# Fitting a nanobody to a winged helix protein

A protein surface that mixes hydrocarbon with polar groups poses a double problem: a binder must cover the greasy parts closely without burying charges or hydrogen-bonding groups that lack partners. The largely helical site studied here belongs to a winged helix DNA-binding domain-containing protein from Amycolatopsis. All structures and effects on binding described below are estimated by computation, not measured.

Target sequence: MTGGHPRRKLDDIIHSPVRLSVMAVLAVTDEVDFRYLKETVEVSDSLLSKHIAVLQNADYVNVTKGVARNRPTTWFSLTETGSAAYREYVSTLNQIIGNGTAEEKSDAS

Starting nanobody: QVQLVESGGGLVQAGGSLRLSCAASGSDEEFIISGWYRQAPGKQRELVAAIIGLFLIKYADSVKGRFTLSRDNAKNTVYLQMNSLKPEDTAVYYCNVFDDAFYWGQGTQVTVSS

Predicted complex (target, then binder):
């Protein structure tokens, strides 16, 4: 992160509606393929692939390539690192939701 | 930069329904949280319902089954459908979004009469 301000405890790798949703799906399943993930998250193939690449580069998701029904198939699952990072992110987010009104910022310029 | 415009509050008799709307403008960023809190006189502001990420929805126990949160992405608008309203639902309802900071609307009064 450049001279911009880092957020206090929220993991920037997860802090995206798409990436949070991807990790949430993977947290409740062992392994899913690209079709399932795309249909569940409901974004374009290119946008999903872009966000998956971010998660993979952070070692949060495993990407396994293979063949199913004679078609190239890609499978996804959380790494141990990703699972731990997700749990921490959700814990922090829940604190913000439950106590987020103690210090609020209502400014909109 | 982020501006939230709430509408749909008012006076309604118990058992009635209201639909709150919150339109967001002034930012291209997607929010991690979009939803509603409420504050009754003499009480702390409490969560009512929130969309987390793209599709996860959390409701306060006191409103489950009666309130429904939804989003129209084309209009950048979040809706709270409130059915089977009770006097204890009387409060100022605040639209809220969060990414790096909380952004709040001005509030809309909901009053449920006996």
């Amino acid at each position: 992160m450049t001279g911009g301000h880092p957020r206090r405890k929220l993991d920037d790798i997860i802090h995206s509606p798409v990436r949070l949703s991807v990790m949430a799906v993977l947290a409740v399943t062992d392994e899913v393929d690209f079709r399932y993930l795309k249909e569940t998250v409901e974004v374009s193939d290119s946008l999903l692939s872009k966000h998956i690449a971010v998660l993979q580069n952070a070692d949060y998701v495993n990407v396994t390539k293979g063949v199913a029904r004679n078609r190239p198939t890609t499978w996804f699952s959380l790494t141990e690192t990703g699972s731990a990072a997700y749990r921490e992110y959700v814990s922090t987010l829940n604190q913000i939701i439950g106590n987020g009104t103690a210090e609020e910022k209502s400014d909109a310029s | 930069q982020v501006q939230l415009v709430e509408s749909g509050g008012g006076l309604v008799q118990a058992g009635g329904s209201l639909r709150l709307s919150c339109a967001a403008s002034g930012s291209d960023e997607e929010f991690i949280i979009s939803g509603w809190y409420r504050q009754a006189p003499g009480k702390q502001r409490e969560l009512v319902a929130a969309i987390i990420g793209l599709f996860l929805i959390k409701y306060a126990d006191s409103v489950k089954g009666r309130f429904t949160l939804s989003r129209d992405n084309a209009k950048n608008t979040v809706y709270l459908q409130m059915n089977s309203l009770k006097p204890e639902d009387t409060a100022v309802y605040y639209c809220n979004v969060f990414d790096d900071a909380f952004y709040w609307g001005q509030g809309t009064q909901v009053t449920v009469s006996s």

Numbering is sequential along each chain, not by an antibody convention. Every mutation is in the nanobody, and each round is compared with the baseline, the best design so far.

## Round 1: Ile32 to Gln, Gly53 to Val, Phe102 to Leu

Ile32 in CDR1 rests on target His15, Ser16, Pro17, Leu20 and Leu93. Gly53 in CDR2 grazes target Pro17, Leu20 and Ser21, and Phe102 in CDR3 covers target Ile96. Predicted binding is greatly reduced, with no reliable pose. Added polarity at 32 or bulk at 53 could be responsible.

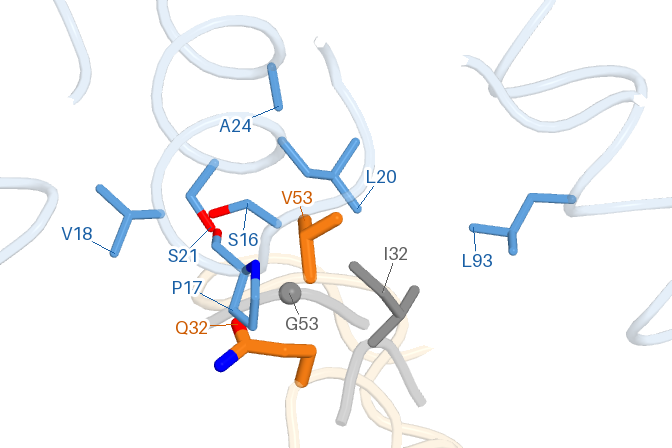
Ile32 to Gln and Gly53 to Val, overlaid on the baseline pose near target Pro17 and Leu20, with old side chains gray, new ones orange and target residues blue. Only one of the repeated predictions is pictured each time, with dashes for its possible hydrogen bonds; only those that persist from model to model count as bonds in the text.

## Round 2: Leu54 to Phe, Phe102 to Asp, Tyr103 to Arg

Leu54 in CDR2 lies against target Pro17, Val18 and Ser21, its backbone hydrogen-bonding to that serine. Phe102 touches target Ile96; Tyr103 has no steady partner. The set is predicted to impair binding severely. No convincing complex emerges, so crowding at 54 cannot be separated from the new charges.

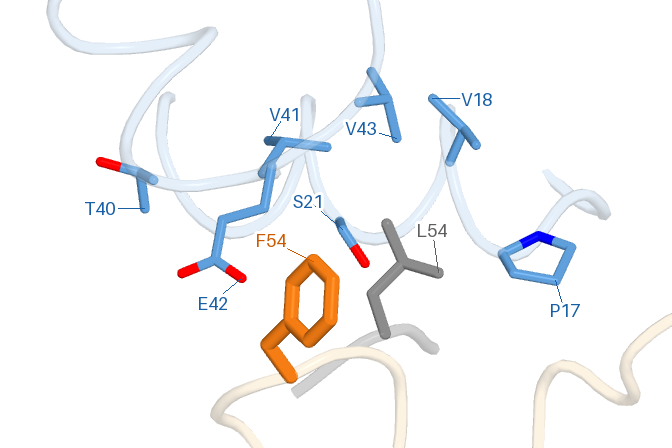
Leu54 to Phe, overlaid on the baseline pose beside target Pro17, Val18 and Ser21.

## Round 3: Ile52 to Phe, Leu54 to Ile, Asp100 to Tyr, Ala101 to Trp

Ile52 contacts target Ile97, Leu54 sits by target Val18, Asp100 forms a salt bridge with target Arg7, and Ala101 is free. Predicted binding is reduced. Phe52 adds target Leu93, Ile54 adds Val41, Tyr100 hydrogen-bonds to target Asp12, and Trp101 meets Arg7. However, the pose shifts, and losing both the salt bridge and framework Tyr37's hydrogen bond to the target's Ile97 backbone may outweigh these additions.

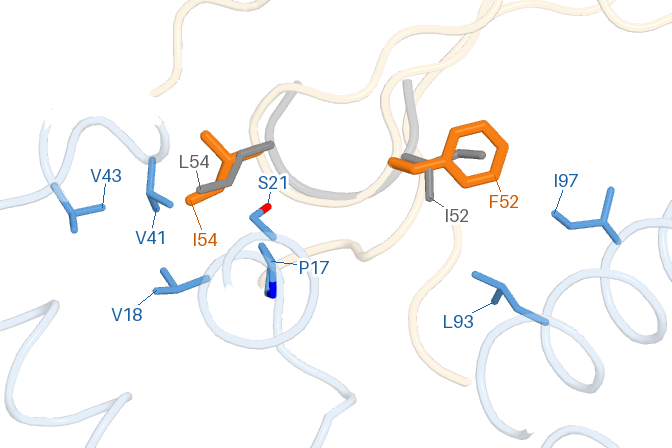
Leu54 to Ile and Ile52 to Phe, with target Val18, Val41, Leu93 and Ile97.

## Round 4: Phe102 to Gln

Phe102 lays its ring on target Ile96. This mutation is predicted to improve binding and enters the baseline. Gln102 only brushes Ile96, so contacts do not explain the gain; perhaps a polar group suits a partly exposed position.

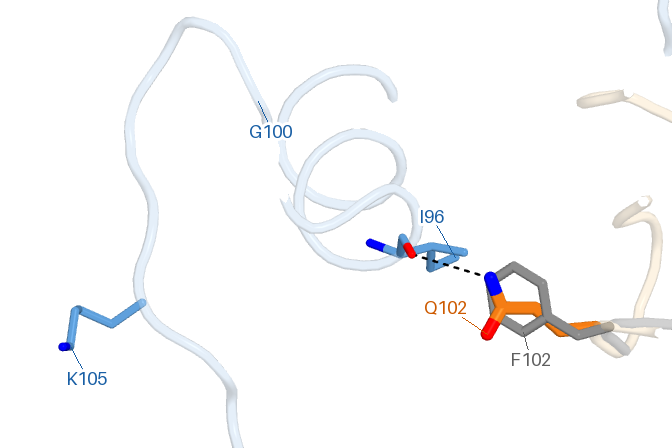
Phe102 to Gln near target Ile96, Gly100 and Lys105.

## Round 5: Phe31 to Pro, Ile32 to Leu, Phe55 to Leu, Asp100 to Tyr

Phe31 skims target Pro17, Ile32 spans target His15 to Leu93, and Phe55 covers target Ser21, Thr40 and Val41. Asp100 now only grazes target His15. Predicted binding is sharply reduced. Tyr100 hydrogen-bonds to target Arg7 and Asp12, but Leu32 loses Leu93 and Leu55 loses Val41. Proline may also distort CDR1.

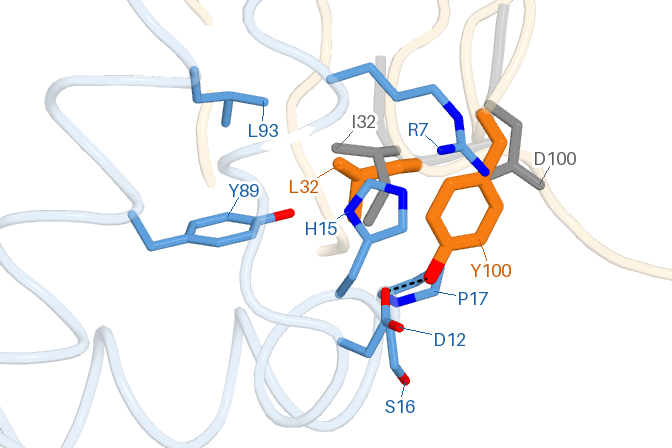
Ile32 to Leu and Asp100 to Tyr, with target Arg7, Asp12, His15 and Leu93.

## Round 6: Glu30 to Ile, Gly53 to Lys, Gln102 to Ala

Glu30 leans on target Pro17, Gly53 lies close by, and Gln102 skims target Ile96. Together the mutations are predicted to impair binding greatly, leaving no dependable pose. A long, charged lysine may not fit where glycine stood.

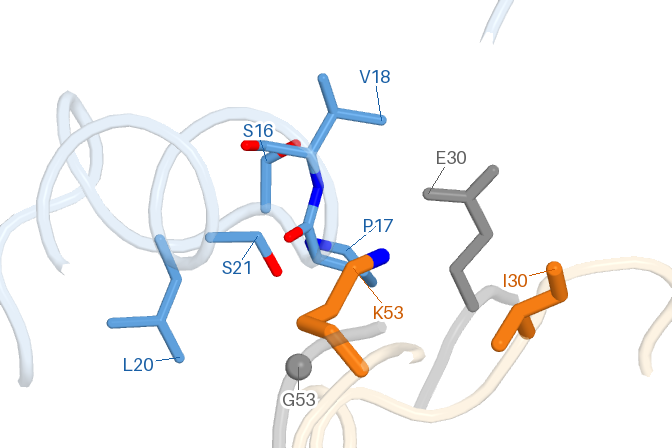
Gly53 to Lys and Glu30 to Ile, overlaid on the baseline pose around target Pro17 and Ser21.

## Round 7: Ile32 to Val, Phe55 to Ile, Leu56 to Met

Ile32 occupies the patch around target Pro17, Phe55 reaches target Val41, and Leu56 hardly meets target Ala24. Predicted binding is improved, and all three mutations are kept. Val32 retains target His15, Pro17 and Leu93, Ile55 retains Ser21 and Thr40, and Met56 settles onto Leu20 and Ala24. Flexible methionine may take over coverage that the shorter valine gives up.

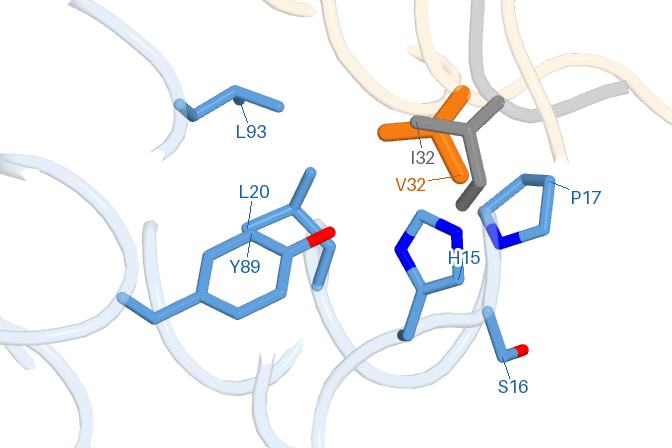
Ile32 to Val beside target His15, Pro17, Leu20 and Leu93.

## Round 8: Ile33 to Leu, Ile55 to Phe, Gln102 to Ser

Ile33 contacts target Leu93 and Ile97, Ile55 target Ser21 and Thr40, and Gln102 now rests on target Ile96. Predicted binding is essentially unchanged, and the baseline stays. Phe55 regains target Val41, while Leu33 loses Leu93, Ser102 loses Ile96 and Met56 leaves Leu20. These effects may cancel.

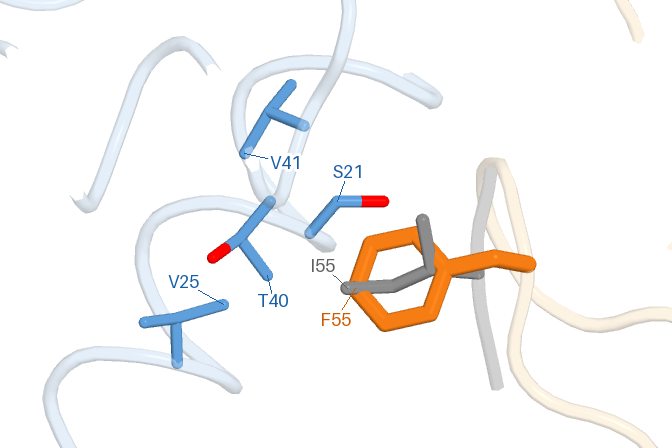
Ile55 to Phe with target Ser21, Thr40 and Val41.

## Round 9: Leu54 to Ile, Ile55 to Thr, Asp100 to Asn

Leu54 and Ile55 flank target Ser21, and Asp100 again pairs with target Arg7. The combination is predicted to impair binding. Ile54 trades packing on target Ser21 for Val41, Thr55 makes only glancing contact, and neutral Asn100 cannot form the salt bridge. Each may contribute.

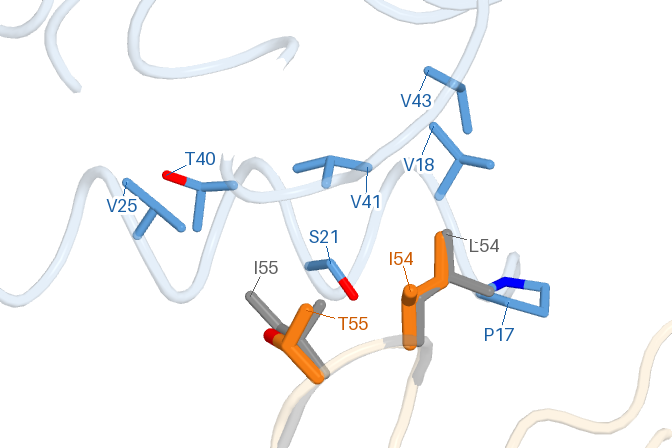
Leu54 to Ile and Ile55 to Thr, with target Ser21, Thr40 and Val41.

## Round 10: Phe31 to Tyr, Leu54 to Met, Ile55 to Val, Phe98 to Tyr

Phe31 grazes target Pro17, Leu54 and Ile55 surround target Ser21, and Phe98 in CDR3 nestles among target Arg7, Leu10, Leu93 and Ile96. Predicted binding is much reduced. Met54 misses target Val18, Val55 falls short of Ser21 and Thr40, and Tyr98 exchanges Arg7 and Leu93 for His15. Packing seems to loosen in several places.

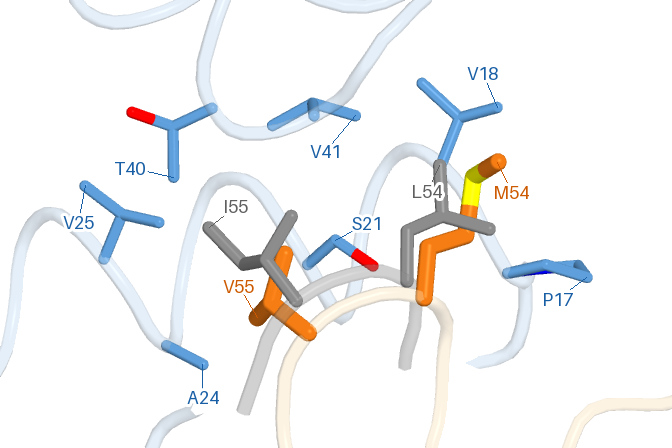
Leu54 to Met and Ile55 to Val, with target Val18, Ser21 and Thr40.

## Round 11: Ser34 to Met, Ile52 to Leu, Asp99 to Gly, Ala101 to Asn

Ile52 touches target Ile97, and Asp99's backbone hydrogen-bonds to target His15; Ser34 and Ala101 have no lasting contacts. The four mutations are predicted to improve binding and join the baseline. Leu52 covers both target Leu93 and Ile97, though Phe98 loses Leu93 and Gln102 loses Ile96. Gly99 keeps the hydrogen bond, which needs no side chain. Leucine's fit may help, but Met34 and Asn101, still out of contact, could act indirectly.

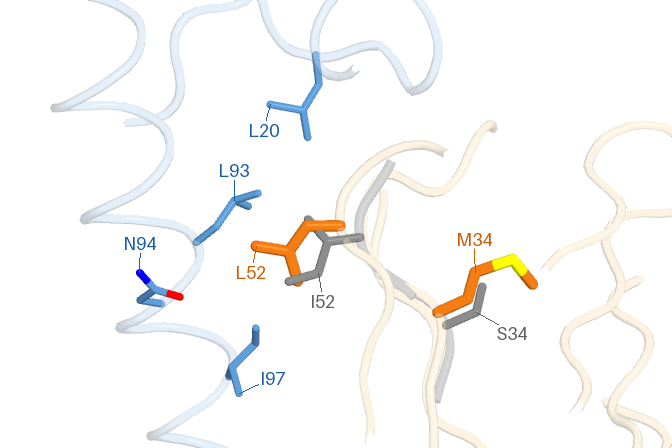
Ile52 to Leu and Ser34 to Met, with target Leu93 and Ile97.

## Round 12: Leu54 to Asn

Leu54 covers target Pro17, Val18 and Ser21. With asparagine there, predicted binding is greatly reduced. Asn54 keeps the backbone bond to target Ser21 and adds one to the Val41 backbone, but the packing disappears and the pose shifts. A hydrogen bond apparently cannot replace this nonpolar cover.

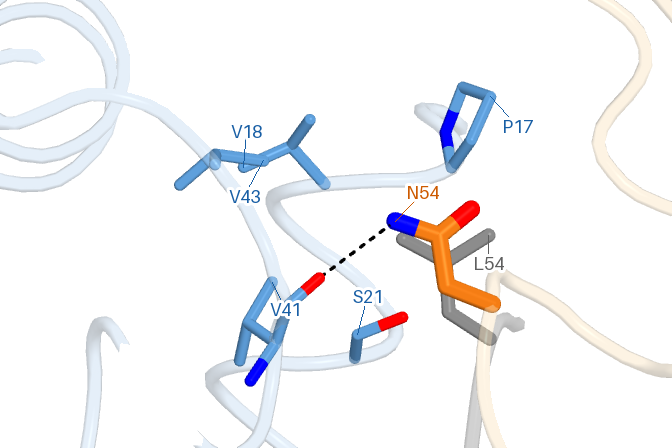
Leu54 to Asn with target Pro17, Val18, Ser21 and Val41.

## Round 13: Val32 to His

Val32 sits against target His15, Ser16 and Pro17. Histidine is predicted to impair binding strongly. It keeps target His15 and Pro17 but loses Ser16; its larger, polar ring probably fits poorly in a space suited to a compact aliphatic group.

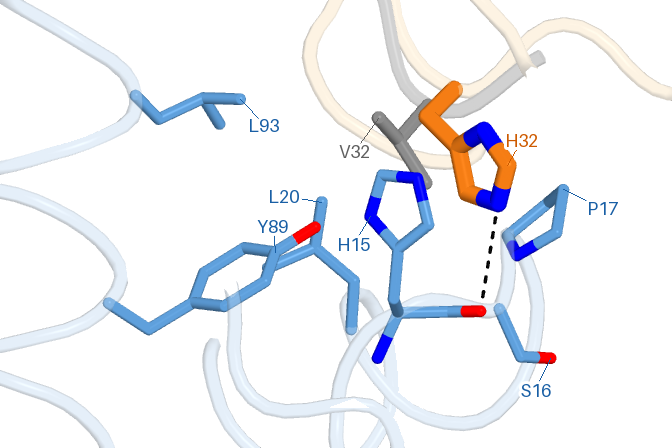
Val32 to His beside target His15, Ser16 and Pro17.

## Round 14: Gly53 to Asn, Lys58 to Arg, Phe98 to Arg

Gly53 faces target Ser21, Lys58 brushes target Asn94 and Ile97, and Phe98 contacts target Arg7, Leu10 and Ile96. Predicted binding is severely reduced, and no pose is trustworthy. Arg98 would put positive charge beside target Arg7 and nonpolar residues, though Asn53 could equally be the cause.

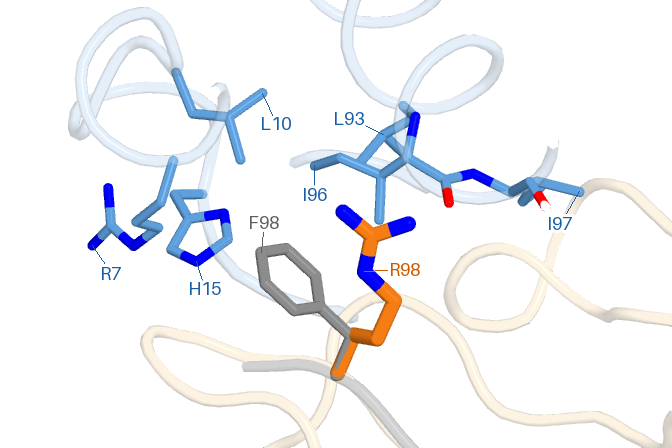
Phe98 to Arg, overlaid on the baseline pose near target Arg7, Leu10 and Ile96.

## Round 15: Phe31 to Tyr

Phe31 makes marginal contact with target Pro17. Predicted binding is about the same, so the baseline stands. Tyr31 is just as peripheral, suggesting that the loss in round 10 came from the accompanying mutations.

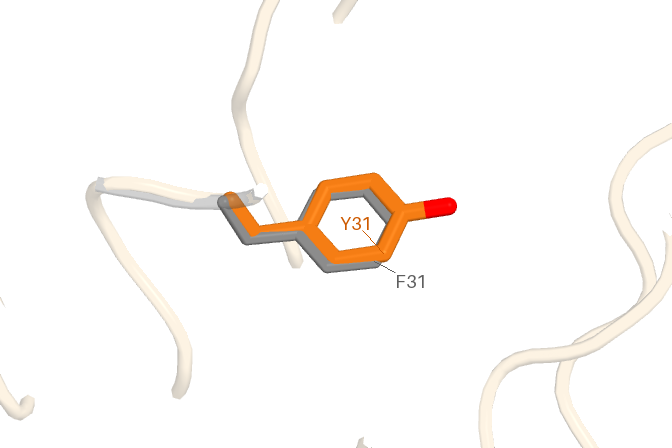
Phe31 to Tyr, with no target residue close enough to draw.

## Round 16: Gly53 to Arg

Gly53 lightly touches target Pro17, Leu20 and Ser21. Arginine alone is predicted to impair binding drastically, and no credible pose remains. The slight contact probably reflects a tight gap with no room for a side chain.

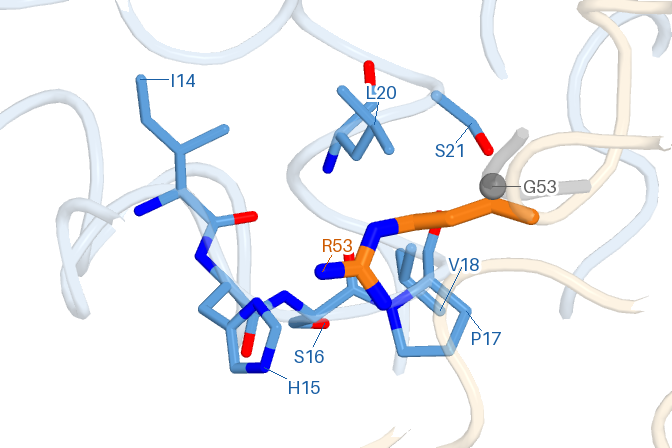
Gly53 to Arg, overlaid on the baseline pose near target Pro17, Leu20 and Ser21.

## Round 17: Gly53 to Gln

Gly53 borders target Ser21, directly beside the nanobody's Leu54. Predicted binding is greatly reduced. Gln53 hydrogen-bonds to that serine, but the pose moves, and Leu54 loses its own bond along with target Pro17 and Val18. Even an uncharged side chain appears to displace the loop.

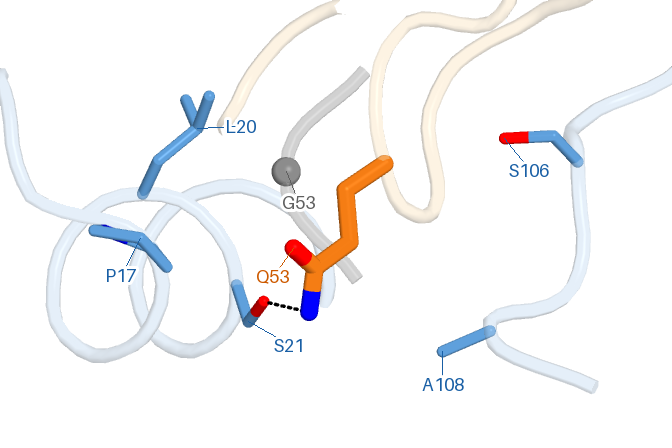
Gly53 to Gln with target Pro17, Leu20 and Ser21.

## Round 18: Gly53 to Phe, Leu54 to Ile, Lys58 to Thr

Gly53 and Leu54 meet the target around Pro17 and Ser21, while Lys58 skims target Asn94 and Ile97. The set is predicted to impair binding severely, giving no reliable complex. Crowding by Phe53 would fit the other results at that position, although it is not isolated here.

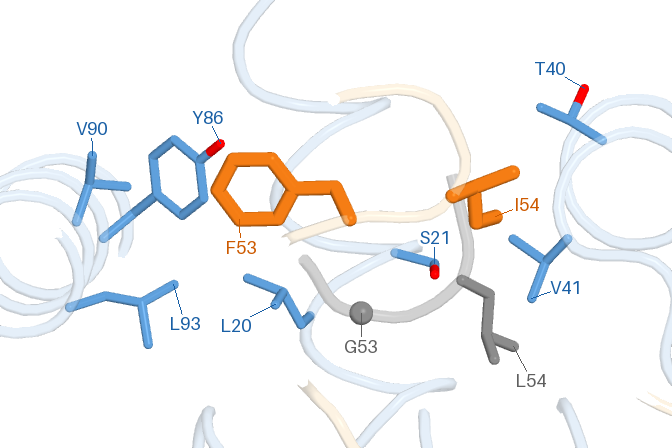
Gly53 to Phe and Leu54 to Ile, overlaid on the baseline pose near target Leu20, Ser21 and Val41.

## What this target asks of a binder

The best design carries the mutations of rounds 4, 7 and 11. Its modelled interface is confident, and predicted binding is greatly improved over the start.

Final nanobody: QVQLVESGGGLVQAGGSLRLSCAASGSDEEFVIMGWYRQAPGKQRELVAAILGLIMIKYADSVKGRFTLSRDNAKNTVYLQMNSLKPEDTAVYYCNVFGDNQYWGQGTQVTVSS

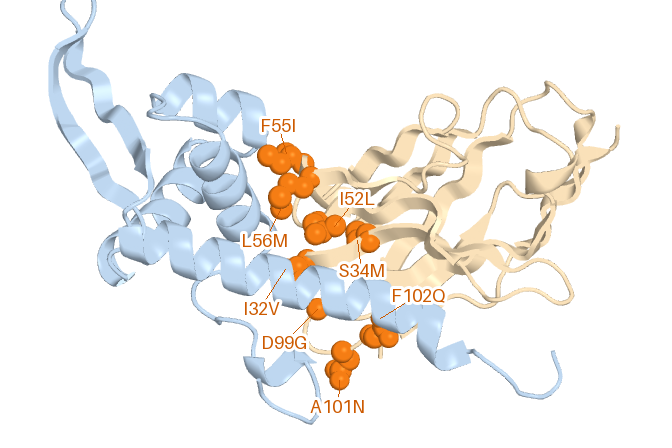
The final complex, with the target pale blue, the nanobody pale orange and side chains that differ from the start as orange spheres.

The predictions favor aliphatic cover of the target's helices: nanobody Val32 and Leu54 around target Pro17, Ile55 on Ser21 and Thr40, Met56 on Leu20 and Ala24, and Ile33 and Leu52 on Leu93 and Ile97. Nanobody Phe98 covers target Leu10 and Ile96. Polar anchors join the nanobody's Leu54 backbone to target Ser21, its Gly99 backbone to His15, Tyr37 to the Ile97 backbone, and Asp100 to Arg7.

The firmest evidence, from single mutations, favors glycine at nanobody position 53, leucine over asparagine at 54, valine over histidine at 32 and glutamine over phenylalanine at 102, with either phenylalanine or tyrosine at 31. The predictions argue against any side chain at 53, polar groups at 32 or 54, and new hydrogen bonds gained at the expense of close nonpolar packing.